# Mutations at the interface of a minibinder and a PqqD family protein

The target is a PqqD family protein from Chloroflexota.

Target sequence: MNETARYVTNPDVSCREEGPDGALLFNPDTNDVLVINITGLLIWQALSAPRTEAQVVAELRQRCHDVPEDAVAQDTHEFVERLLARGFVGIAAGNVES

Starting minibinder: SKEERKKLTKEIIKMMKKTRELSREVELTEEIQEAIKEYKKEMRELKERGASPEERREAREEFFDELVELIFEMLEKRQKELQ

All structures and effects described here are computed predictions, with no experimental test behind them.

## The first helix

Binder mutation M16V is predicted to strengthen binding greatly. Methionine lies against target V35 and I36, whereas valine touches only V35. Nearby, binder T9, K10 and I12 gain contacts with target R16, E18 and L24, respectively, although a few contacts elsewhere disappear. The benefit may therefore come from how the helix settles. This mutant becomes the template, the design on which further mutations are made.

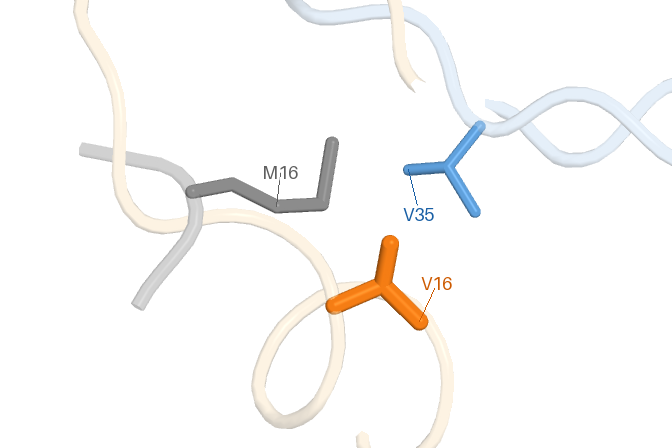
M16V beside target V35, with the old binder overlaid on the new pose, the old side chain in gray, the new one in orange and the target in blue. Only one of the repeated predictions is pictured each time, with dashes for its possible hydrogen bonds; the discussion ignores those that don't recur across predictions.

The double mutant R5S/K10N scores far below the template. Serine removes a positive charge from beside target R16, but asparagine gives up the lysine's contact with target E18 and its salt bridge to D21. Neither new residue holds a steady contact, and their separate costs are unknown.

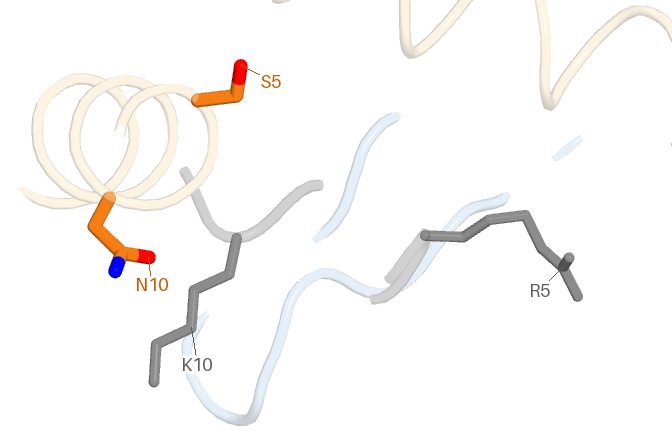
R5S and K10N, with the old binder overlaid on the new pose and no target residue near enough to draw.

## The loop after the strand and the helices

L28F, in the loop after the binder's strand, has a strongly negative predicted effect. Both side chains rest on target V33. Binder I36 loses target F26, while the first helix gains some contacts. The larger ring may disturb neighboring packing, but the contacts do not account for so large a drop.

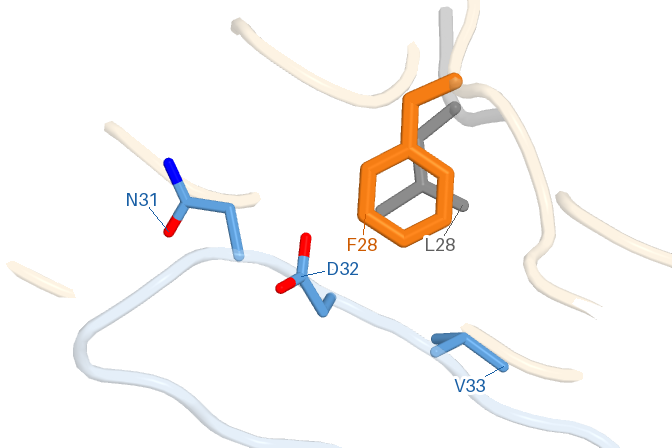
L28F with target N31, D32 and V33.

Pairing I36M in the second helix with E61D in the third is predicted to weaken binding considerably. Methionine keeps the contacts with target F26 and N31, and position 61 stays peripheral, grazing target S14 instead of R16. The first-helix contacts gained with M16V disappear, suggesting that even conservative changes can act across the interface.

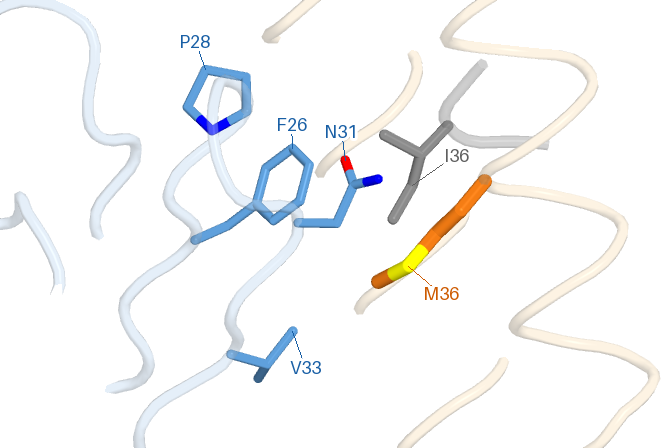
I36M with target F26, P28, N31 and V33.

T9F, in the first helix, scores below the template. Threonine touches target R16 and E18, while the ring spreads over E18, D21, G22, A23 and V35. Binder R20 gains a salt bridge to target D75, but binder K10 loses its bridge to D21, and binder I12 trades target L24 for V35. Broader contact at one position does not yield a net gain here.

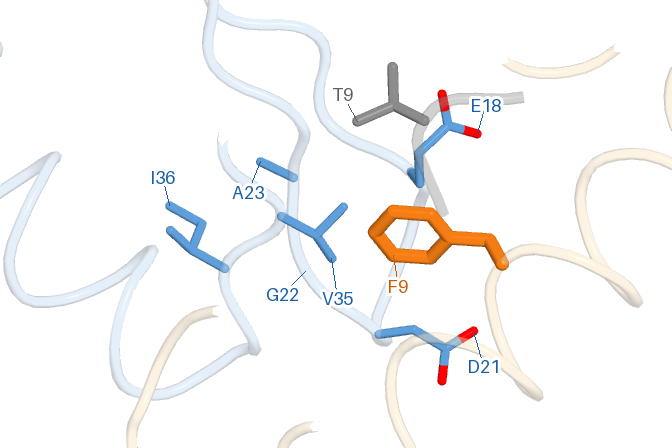
T9F with target E18, D21, G22, A23, V35 and I36, the old binder overlaid on the new pose.

## The strand and its surroundings

For V16P in the first helix together with E25K in the strand, the predicted effect is strongly negative. The binder shifts, and position 16 moves from target V35 to T39. Lysine replaces a salt bridge to target R86 with two positive charges side by side. Both this repulsion and proline's disruption of helical hydrogen bonding are plausible causes.

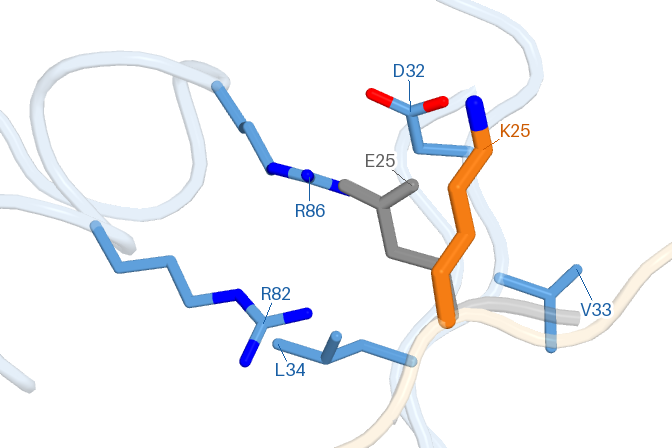
E25K with target D32, V33, L34, R82 and R86.

L22V, in the loop before the strand, and F64W, in the third helix, together leave predicted binding about the same. Valine preserves the backbone hydrogen bond to target N37 and the contacts with T39, D75 and F79. Tryptophan covers the same target patch as phenylalanine, adding L25 and a hydrogen bond to S14. Both appear to fit, but neither is carried forward.

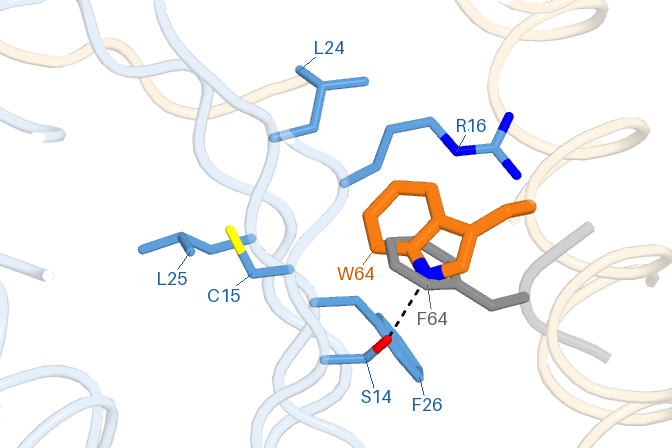
F64W with target S14, C15, R16, L24, L25 and F26.

The L22S/I36L mutant is predicted to weaken binding. Serine keeps the backbone bond to target N37 and the contact with F79, and adds a hydrogen bond to R82, but no longer reaches T39 or D75. Leucine at 36 retains target F26 and N31. Reduced packing at 22 is a likely cost, although a contribution from I36L cannot be excluded.

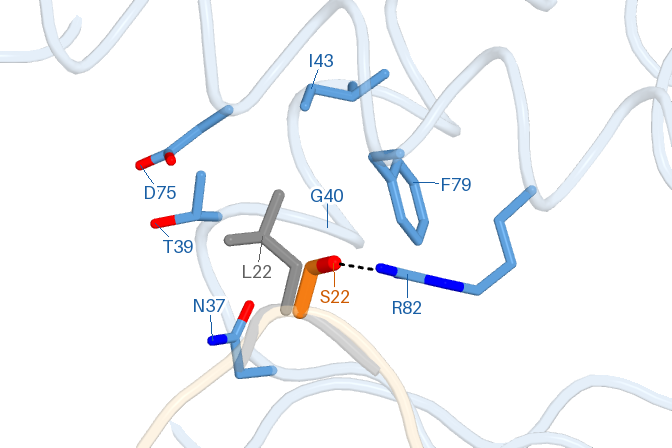
L22S with target N37, T39, G40, I43, D75, F79 and R82.

Combining I13M in the first helix with S23E in the strand gives a mutant that scores far below the template. Methionine exchanges target E18 for G22. Glutamate forms a salt bridge with target R82 in place of the serine's side-chain and backbone hydrogen bonds. A charged group may sit poorly among hydrophobic target L34, I36 and F79, though neither mutation is examined alone.

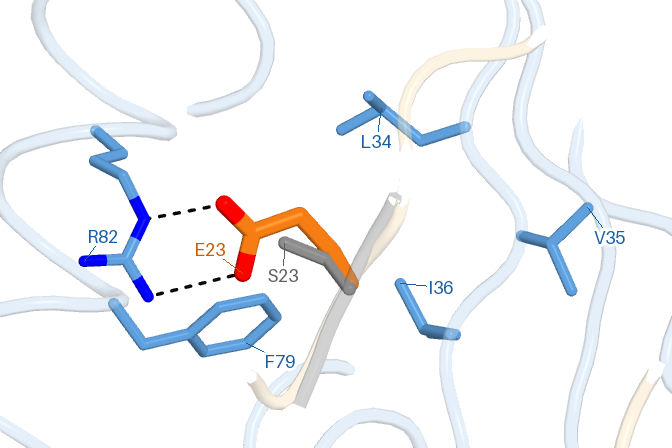
S23E with target L34, V35, I36, F79 and R82.

## The first and third helices

T9F, now paired with R60K in the third helix, is predicted to strengthen binding. The ring replaces the threonine's contacts much as before, but also reaches target L24. Position 60 only skims target S14 as either arginine or lysine. Since T9F alone scores below the same template, R60K makes the difference in this background, for reasons its own contacts do not reveal. Both mutations join M16V in the template.

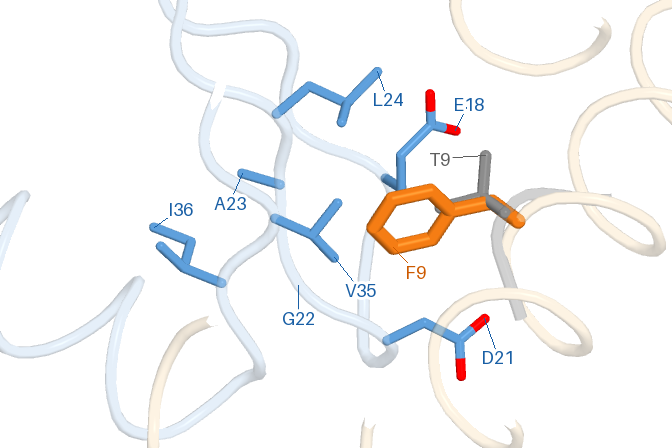
T9F with target E18, D21, G22, A23, L24, V35 and I36, the old binder overlaid on the new pose.

K10R scores about level with the new template. Arginine keeps the lysine's contact with target D21 and adds a salt bridge to it, which may be worth little where water competes for both charges. The template retains K10.

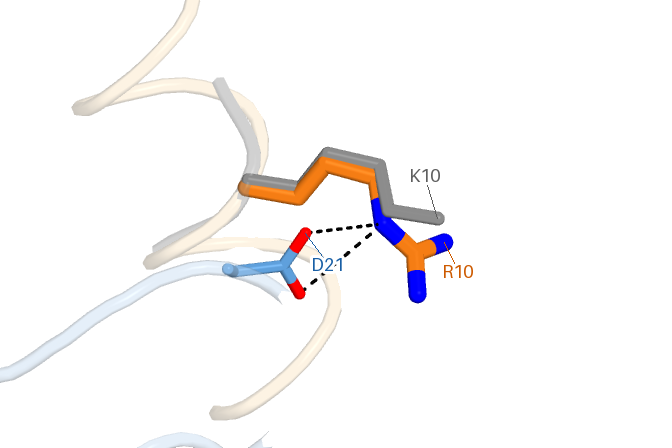
K10R with target D21.

The predicted effect of K6F with V16F, both in the first helix, is positive. Lysine only brushes target E18 and D21, whereas F6 lies against E18 and G19. F16 restores packing against target V35, which valine scarcely reaches in this template. The rings plausibly fill loosely packed space, with glycine leaving the target backbone accessible, but the credit cannot be divided. Both enter the template.

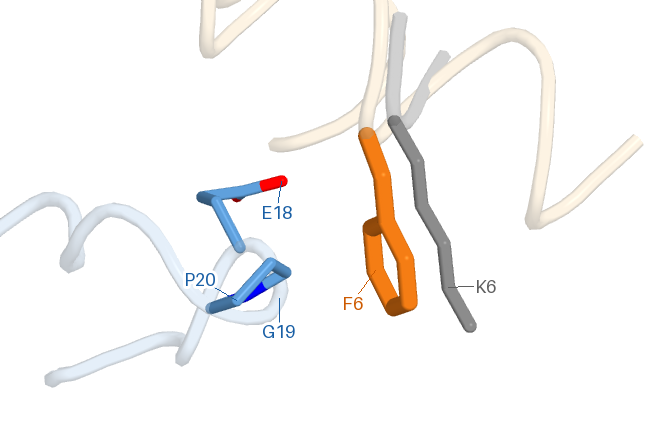
K6F with target E18, G19 and P20.

F6L combined with the third-helix mutation D65E scores below this template. Leucine keeps target E18 but loses G19. Glutamate, despite its unchanged charge, fails to keep the aspartate's salt bridge to target R16, and the backbone hydrogen bonds linking binder E61 and F64 to that arginine also vanish. Side-chain shape and length may matter at either site.

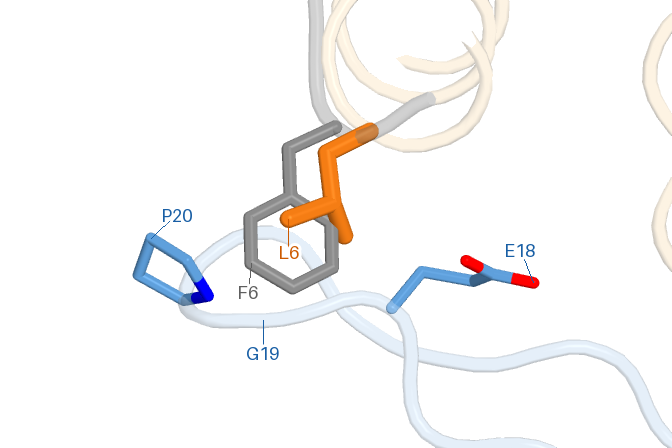
F6L with target E18, G19 and P20.

R5Y has an essentially neutral predicted effect. Arginine forms a salt bridge with target E18 but also lies against the like-charged R16, while tyrosine makes only glancing contact with E18. Losing an attraction and a repulsion together may cancel out. The template keeps R5.

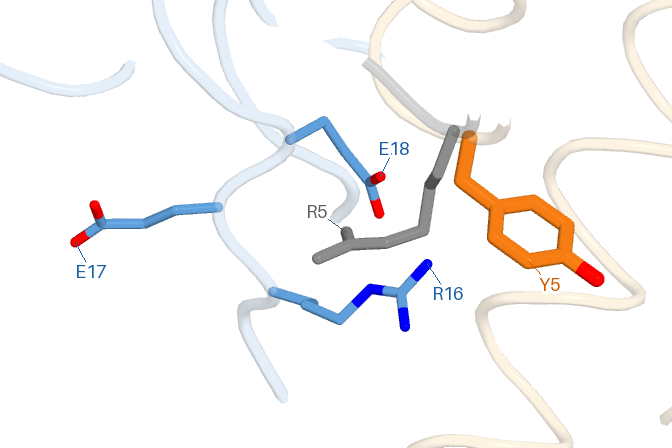
R5Y with target R16, E17 and E18.

R5Q with D65Y is predicted to weaken binding. Glutamine still touches target R16 but lacks the bridge to E18. Tyrosine cannot replace the salt bridge to target R16, and binder E61 and F64 again lose their backbone hydrogen bonds to it. Because R5Y removes the charge at 5 without evident cost, D65Y is the likelier cause.

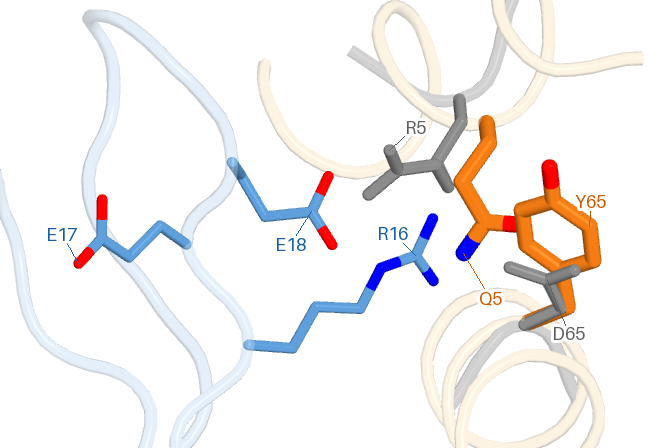
R5Q and D65Y with target R16, E17 and E18.

## The loop, strand and second helix

L22H leaves predicted binding roughly unchanged. Histidine retains the backbone bond to target N37 and the packing against N37, T39 and F79. It loses target G40 and D75 but makes another hydrogen bond to N37, which may compensate. Leucine stays in the template.

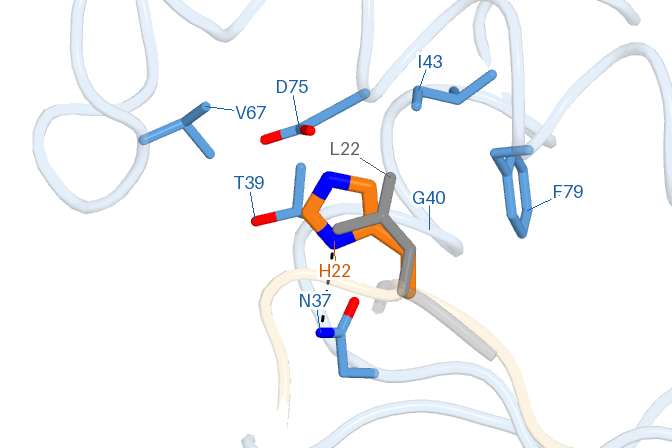
L22H with target N37, T39, G40, I43, V67, D75 and F79.

The S23D/I36R mutant scores far below the template. Like glutamate, aspartate swaps the serine's hydrogen bonds to target R82 for a salt bridge while remaining among hydrophobic residues. Arginine keeps target N31, loses F26 and hydrogen-bonds to the backbone of T30. Each mutation introduces a charge at a partly nonpolar site, so either could be responsible.

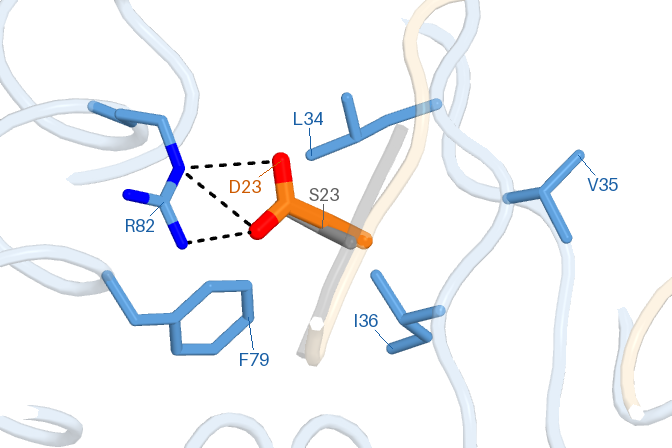
S23D with target L34, V35, I36, F79 and R82.

## The interface as a whole

The best design carries K6F, T9F, M16F and R60K. It scores far above the starting minibinder, and its interface is predicted with confidence.

Final sequence: SKEERFKLFKEIIKMFKKTRELSREVELTEEIQEAIKEYKKEMRELKERGASPEERREAKEEFFDELVELIFEMLEKRQKELQ

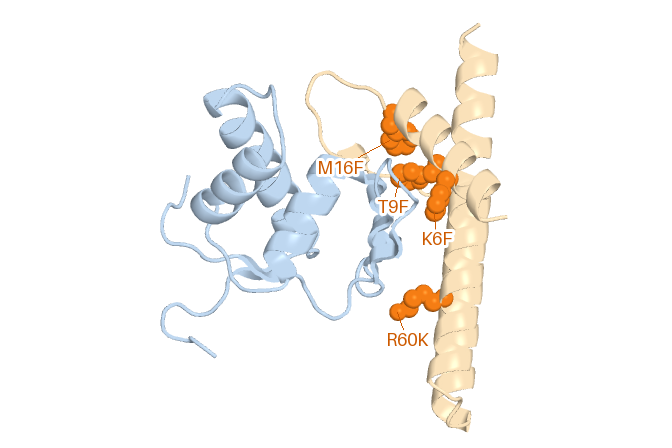
The final complex, with the target in pale blue, the binder in pale orange and side chains that differ from the start as orange spheres.

The predictions favor a binder whose backbone at 22, 24 and 26 pairs with target N37, V35 and V33. Along this segment, they favor a side chain at 22 that reaches target T39 (leucine, valine or histidine), serine at 23 to hydrogen-bond with target R82, and glutamate at 25 facing target R86.

On the first helix, the preferred combination places phenylalanines at 6, 9 and 16, covering the target's E18 to G22 loop and V35. F9 scores well only in designs that also carry K60. On the third helix, the models favor an aromatic residue at 64 against target L24 and F26, and aspartate at 65 to hold target R16. Leucine at 28 and isoleucine at 36 are best retained, while position 5 tolerates tyrosine and position 10 arginine.

The predictions argue against phenylalanine at 28. With less certainty, because the evidence comes from double mutants, they also disfavor proline at 16, serine at 22, an acid at 23, a positive charge at 25 or 36, replacement of D65, and short polar residues at both 5 and 10.